We start with a nanobody of 124 residues, sitting against the strands and adjoining loops of a DUF2190 domain-containing protein from Bacillota.

Here is the target: MNISLNGYGTGYVTLEAAEGLTEGVLAKISANHTAAAAGDGEAFIGPVLSVRDGLALCQLSGICTVAYTGGAPTLGYDMLAADASGGIKTTEAGGRTVLVTAVDSTAMTAEILL

And here is our starting binder: QVQLQESGGGLVQAGGSLRLSCATSTHLSSLYAVAWFRQAPGKEREFVAVLAIEPGFTDYANSVKNRFTISRDNAKNTVYLQMNSLKPEDTAVYYCAALTYFASSKTVGNYNNWGQGTQVTVSS

Predicted complex (target, then binder):
Amino acid sequence: MNISLNGYGTGYVTLEAAEGLTEGVLAKISANHTAAAAGDGEAFIGPVLSVRDGLALCQLSGICTVAYTGGAPTLGYDMLAADASGGIKTTEAGGRTVLVTAVDSTAMTAEILL
Amino acid sequence: QVQLQESGGGLVQAGGSLRLSCATSTHLSSLYAVAWFRQAPGKEREFVAVLAIEPGFTDYANSVKNRFTISRDNAKNTVYLQMNSLKPEDTAVYYCAALTYFASSKTVGNYNNWGQGTQVTVSS
Repeated sequence: MNISLNGYGTGYVTLEAAEGLTEGVLAKISANHTAAAAGDGEAFIGPVLSVRDGLALCQLSGICTVAYTGGAPTLGYDMLAADASGGIKTTEAGGRTVLVTAVDSTAMTAEILL
Repeated sequence: QVQLQESGGGLVQAGGSLRLSCATSTHLSSLYAVAWFRQAPGKEREFVAVLAIEPGFTDYANSVKNRFTISRDNAKNTVYLQMNSLKPEDTAVYYCAALTYFASSKTVGNYNNWGQGTQVTVSS
């Protein structure tokens, strides 16, 4: 379902996939209309849901649940970056501030709003 | 914790069909993906098929494309694997697994919830 309220619904975009991009990682914009994997410590635009025929389907808005490394994200607004493993970590700089709506410290996952 | 229960395995002759079922203890909409993996004797567990729950994407290992179909019944919280044109090399224990967070859905190590497995044996 892609029809949503502003700021609450899931939005998707299709971008050109940079060489080597796979599903299951967080993306960044690496060139015009082009998604690449966000590197460790970098800000991200959202999950890469599929890569097919050189095109990446990316989630840019809405809720997603991601794994975290290091300290647990703080409920409410927290600054997050991609980690080395395809999930997120908290950061003091260079990341993206998102709304954290849930943290599961046993599973080491966080629910975030993009 | 998501609990998974496979059923539908058995013995079948080459060229035959089986349908595996994976009942989950939670609504499918709360999962990111449900996948089937298989393990033949002496081999590592390998990816077979995945249903990424939202937006409903499916994918398959090359060895089973056009023969296997993954599907779901949301009312029954069940995912199915329809296996047609079975070959002796499809003989394995088939495992259902569920992914509860965003990660690569074909990577066995990302799955944190597993069923007990069901044996499929294809005789020549």

Every structure and outcome you will meet is a model's prediction, not an experimental measurement. Residues are numbered sequentially along each chain, without an antibody numbering scheme.

The binder leans mostly on CDR3. Its F102 lies in a largely hydrophobic patch, the target's G24, V25, L26, P47, V48, L49 and V66, and makes a backbone-to-backbone hydrogen bond with target T65. Next door, Y101 rests on target T65, A67 and T109, while binder S105 hydrogen-bonds to target E23. In CDR1, Y32 bonds to the backbone of target T65, and in CDR2, F57 touches target S50.

Our first mutant combines E54P in CDR2 with S104G in CDR3. Following these mutations, the binder is predicted to bind more strongly, and we keep both. P54 loses the glutamate's faint touch on target Y12, and G104 only grazes target E23 and G24, as the serine did. The new contacts come from binder P55, which settles onto target L49 and L57. Perhaps the added proline reshapes CDR2, but we cannot credit either mutation alone.

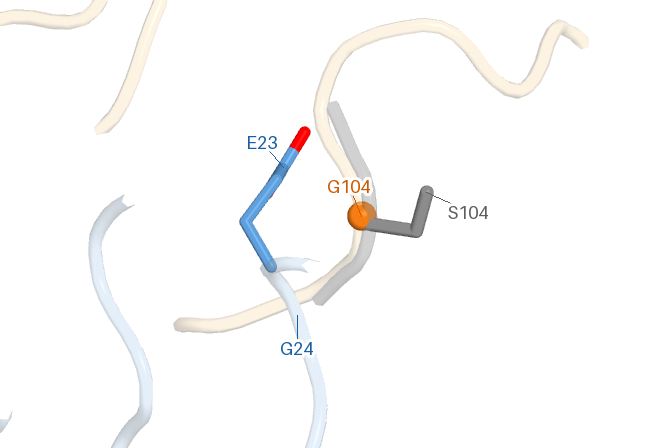
S104G beside target E23 and G24, with the old side chain in gray, the new one in orange and target residues in blue. The close-ups each come from a single predicted structure, whose polar contacts are dashed; only those that persist from model to model count as bonds in the text.

Next come P55Y and A103R. This mutant's affinity is estimated to be lower than that of the best design so far, so we set it aside. Y55 keeps target L49, trades L57 for Y12 and hydrogen-bonds to Q59, while binder R103 stays as peripheral as the alanine. Meanwhile, binder F102 loses target L26 and L49, and binder T58 loses a backbone hydrogen bond to target R52. Those losses may outweigh the tyrosine's gains.

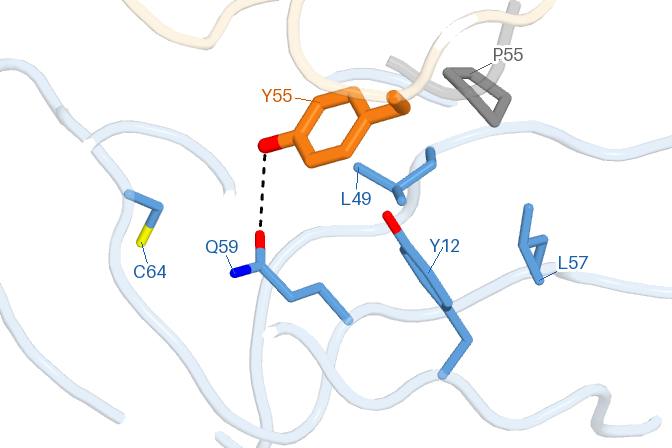
P55Y with target Y12, L49, L57 and Q59.

Now take P55Y and A103R together with G104R. Compared with the best design so far, this produces far looser predicted binding. The binder cannot be placed reliably on the target, so we have no contacts to explain why.

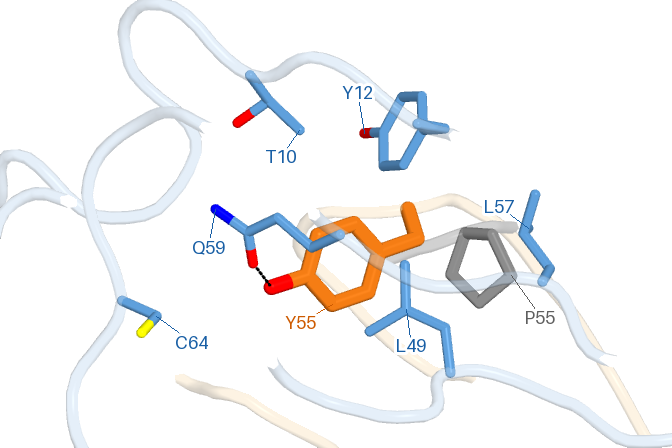
P55Y with target T10, Y12, L49, L57 and Q59.

Here is P55Y with A52L and F102L. The predicted effect on binding is positive, and all three carry forward. L52 reaches target L49, where alanine had no lasting contact. Y55 lies against target T10, Y12, L49 and Q59, hydrogen-bonding to the glutamine. L102 covers less than phenylalanine did, but retains target G24, L26, P47 and V66 and the backbone bond to T65.

The binder also shifts: its F57 moves from target S50 to Y12, L49 and L57, and its Y32 and T58 lose their hydrogen bonds. Broader CDR2 packing plausibly pays for that. Notice that the same tyrosine appears in both weaker and stronger predictions, so its company matters.

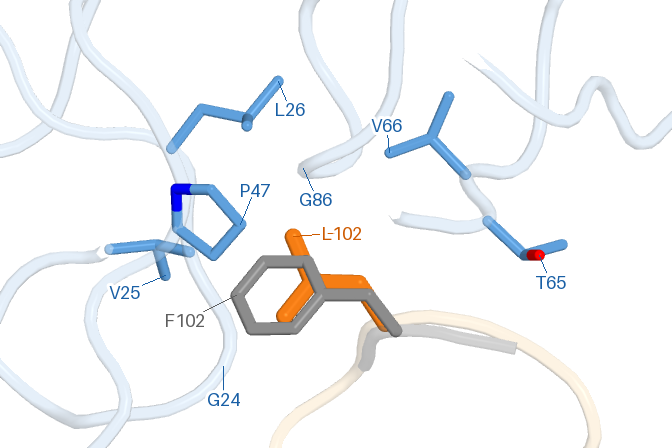
F102L among target G24, V25, L26, P47, T65 and V66.

From there we compute L31R, L52F and Y55H against the best design so far, and the outcome is strongly negative for binding. F52 leaves target L49 for E23, a charged and less natural partner for a nonpolar ring. H55 keeps target Y12 and L49 but loses T10 and Q59, hydrogen bond included. In CDR1, R31 gives up a glancing contact with target N6. The CDR2 losses look the likelier cause, and we keep nothing.

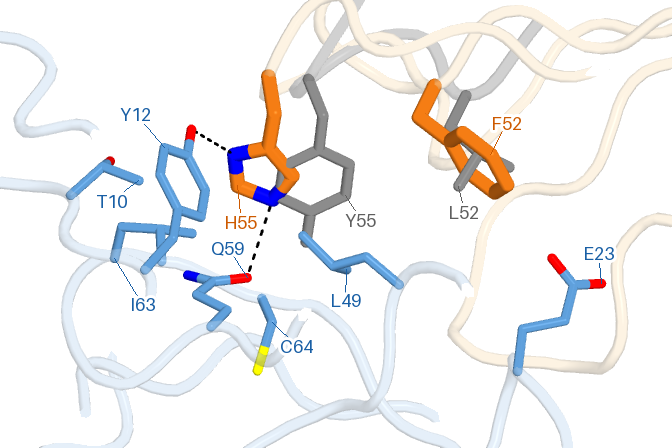
Y55H and L52F with target T10, Y12, E23, L49 and Q59.

Following P54Y, F57I and G104R, the binder is predicted to bind more strongly, making this the best design so far. Y54 extends the proline's contact with target N6 to G7. R104 is long enough to hydrogen-bond to target T22 and lie along V25, where glycine offered almost nothing. The smaller I57 keeps target L49 but releases Y12 and L57. Reaching further onto the target's loops may explain the gain, though no mutation is tested alone.

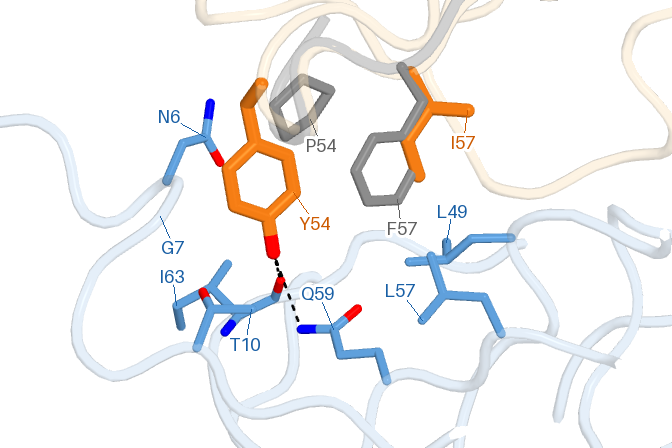
P54Y and F57I with target N6, G7, L49 and L57.

On that design we try Y55A, L102F and R104S. The estimated affinity is lower than that of the best design so far, and we drop them. F102 recovers its broad footprint, but A55 reaches only target Y12, losing L49 and Q59, and S104 lets go of target T22 and V25. Apparently the larger ring cannot make up for shortening the other side chains.

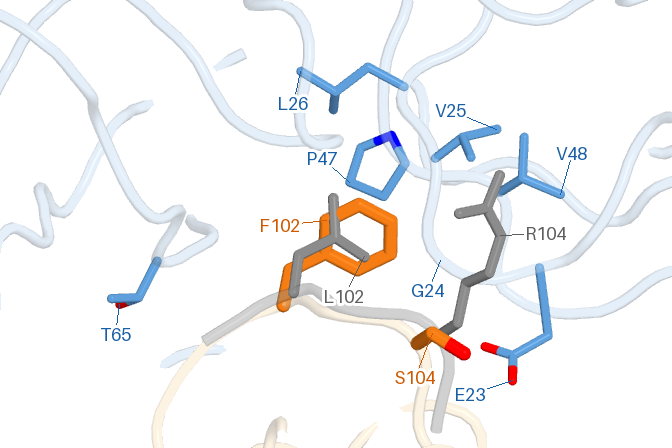
L102F and R104S with target E23, G24, V25, L26, P47 and T65.

What about L52F, Y55F and L102I? Compared with the best design so far, they produce much looser modelled binding. F52 again swaps target L49 for E23, and binder I57 also leaves L49. F55, lacking the hydroxyl, loses target Q59. I102, branched closer to the backbone than leucine, gains target C64 but loses L26 and V66. Even these conservative-looking mutations disturb both loops' contacts, and any of them could contribute.

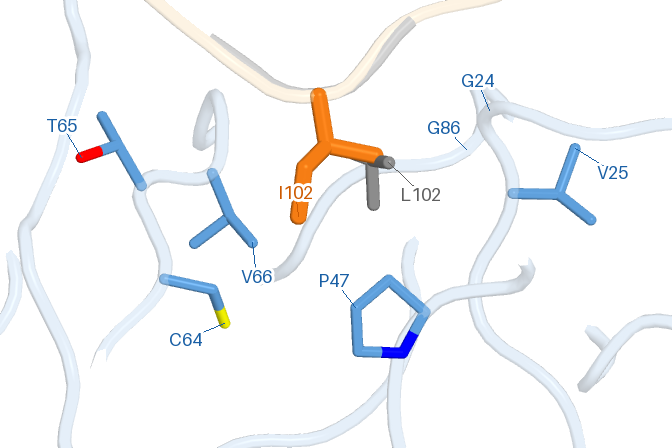
L102I with target G24, P47, C64, T65 and V66.

We turn to S29Y in CDR1, with S105G and K106G in CDR3. Their predicted effect on binding is strongly negative. Y29 gains a backbone hydrogen bond with target S4, which serine merely brushed. G105 keeps its backbone bond to target E23 but loses the side-chain one, and binder R104 no longer bonds to target T22. Binder position 106 hardly meets the target either way. Adjacent glycines may also leave CDR3 too flexible.

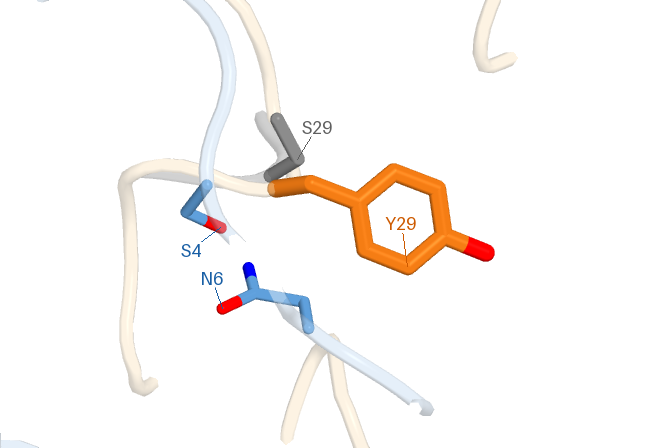
S29Y beside target S4 and N6.

Computed against the unchanged best design so far, L52Y, Y54P and Y55P come out strongly negative for binding. Y52 only skims target L49 and E23, P54 loses target N6 and G7, and P55 loses target Q59. These prolines were acceptable earlier, but here they replace tyrosines whose reach and hydrogen bonding they cannot supply, which probably accounts for part of the drop.

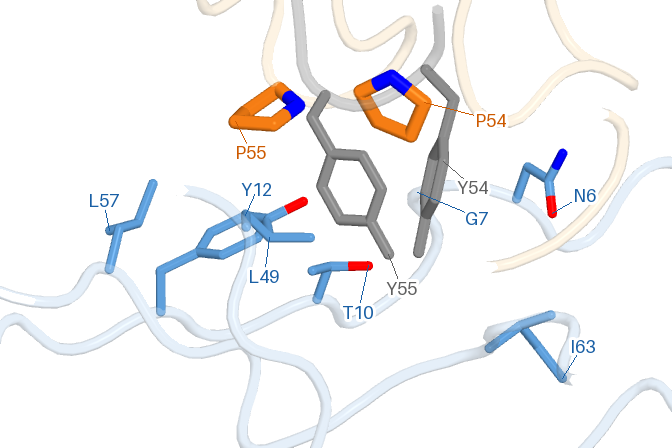
Y55P and Y54P with target N6, G7, Y12 and L49.

Following Y32T and S105T, the binder is expected to bind far more weakly. Binder position 32 is marginal before and after, and T105 preserves the serine's hydrogen bonds to target E23. The visible loss is elsewhere, as binder L102 comes away from target G24, L26 and V66. That suggests an indirect effect on how CDR3 sits, though the contacts don't reveal its source.

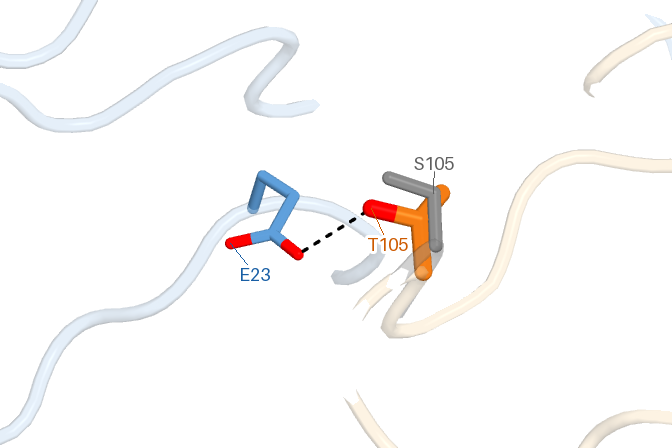
S105T beside target E23.

Now consider R104A and K106F in CDR3. This mutant's affinity is estimated to be far below that of the best design so far. Alanine cannot reproduce the arginine's reach to target T22 and V25, and phenylalanine removes a positive charge near target E23. With no dependable binding geometry, these remain guesses at the cause.

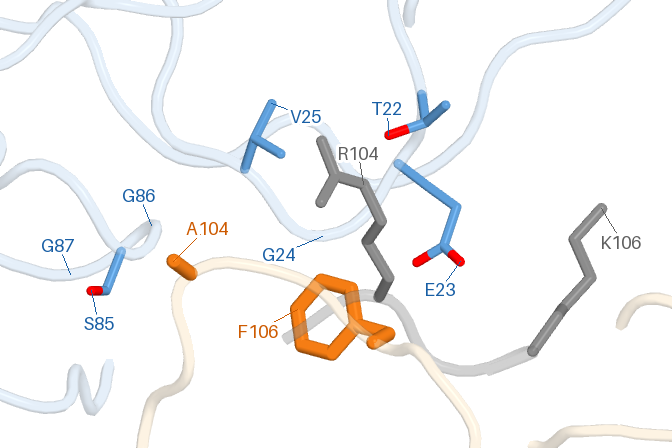
K106F and R104A laid onto the earlier design's pose, near target T22, E23, G24 and V25.

Pairing S30N with L102P produces far looser predicted binding than the best design so far. Again, the binder's placement is uncertain. Its S30 had no stable contact, whereas L102 sat in the hydrophobic patch and bonded to the backbone of target T65. Proline lacks an amide hydrogen and restricts the backbone, making it the natural suspect.

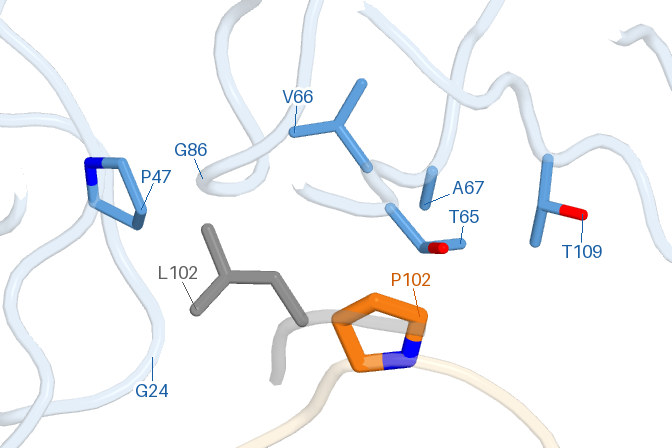
L102P with target G24, P47, T65 and V66.

The next mutant carries I57H, Y101L and L102Q. The modelled effect on binding is strongly negative, and no trustworthy arrangement emerges. Polar side chains replace the isoleucine on target L49 and the leucine in the hydrophobic patch, while the ring covering target T65, V66, A67 and T109 disappears. Lost nonpolar packing is a reasonable inference.

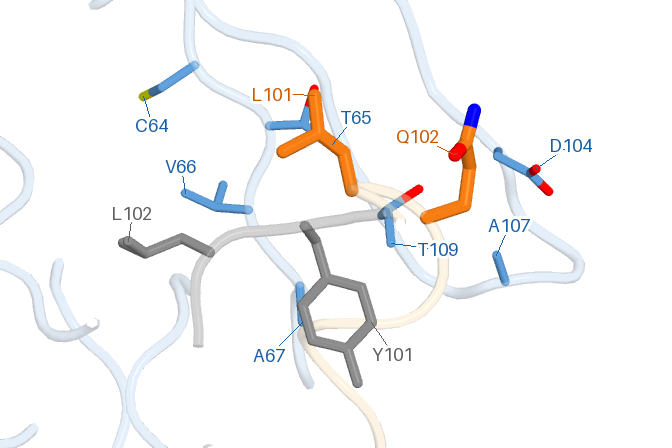
L102Q and Y101L laid onto the earlier design's pose, near target T65, V66, A67 and T109.

We compute Y54L, Y55W and R104Y against the same best design so far, and the outcome is strongly negative for binding. L54 holds target N6 but loses G7. W55 still covers target Y12, L49 and Q59, without the hydrogen bond. Y104 rests on target T22 and E23, giving up the T22 bond and the V25 contact. Bulk seems a poor substitute for well-placed polar groups.

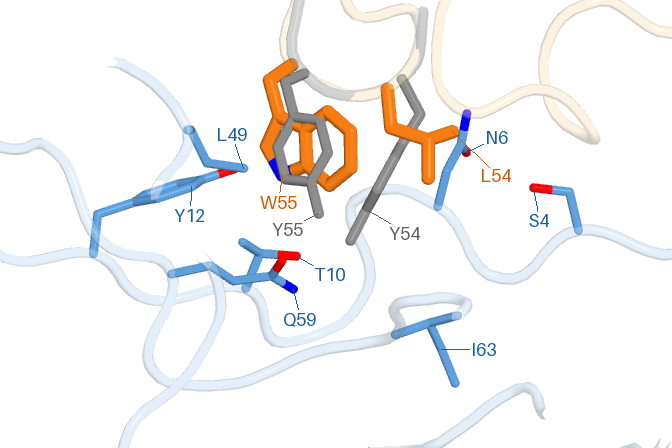
Y55W and Y54L with target N6, Y12, L49 and Q59.

Following S30D, L52M and Y54F, the binder is predicted to bind more weakly. D30, like the serine, makes no lasting contact, and M52 preserves the contact with target L49. F54 keeps target N6 but exchanges G7 for T10. The missing hydroxyl or methionine's flexibility might matter, but the contacts offer no clear explanation.

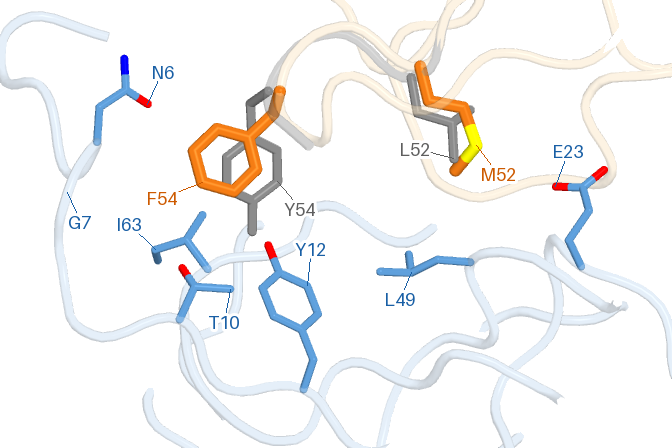
Y54F and L52M with target N6, G7, T10 and L49.

So the best design overall is the one we reach with P54Y, F57I and G104R. Relative to the start, it carries A52L, E54Y, P55Y, F57I, F102L and S104R. Its predicted binding is far stronger, and its interface is modelled with confidence.

Here is its sequence: QVQLQESGGGLVQAGGSLRLSCATSTHLSSLYAVAWFRQAPGKEREFVAVLLIYYGITDYANSVKNRFTISRDNAKNTVYLQMNSLKPEDTAVYYCAALTYLARSKTVGNYNNWGQGTQVTVSS

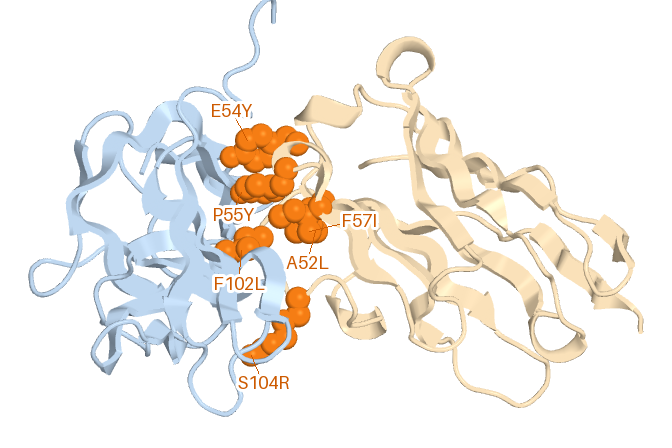
The whole final complex, with the target in pale blue, the binder in pale orange and side chains that differ from the start as orange spheres.

What, then, does this target want? Our mutations come in groups, so preferences at single positions are inferences. In CDR3, the predictions favor the aromatic Y101 over the target strand around T65, followed by leucine or phenylalanine at 102, filling the hydrophobic patch with its backbone bond intact. They favor a long hydrogen-bond donor, R104, for target T22, and the small polar S105 for target E23.

In CDR2, they favor aliphatic L52 and I57 around target L49, Y54 against target N6 and G7, and Y55, offering a ring to target Y12 and L49 and a hydroxyl to Q59. Binder T58 and D59 complete the interface with a backbone hydrogen bond and a salt bridge, respectively, to target R52.

The predictions disfavor combinations that put a ring at binder position 52, bring proline, glutamine or isoleucine to 102, place glycines at 105 and 106, or remove the hydrogen bonds at 55 and 104. And as Y32T with S105T suggests, preserving local contacts is not enough if L102 slips from its patch.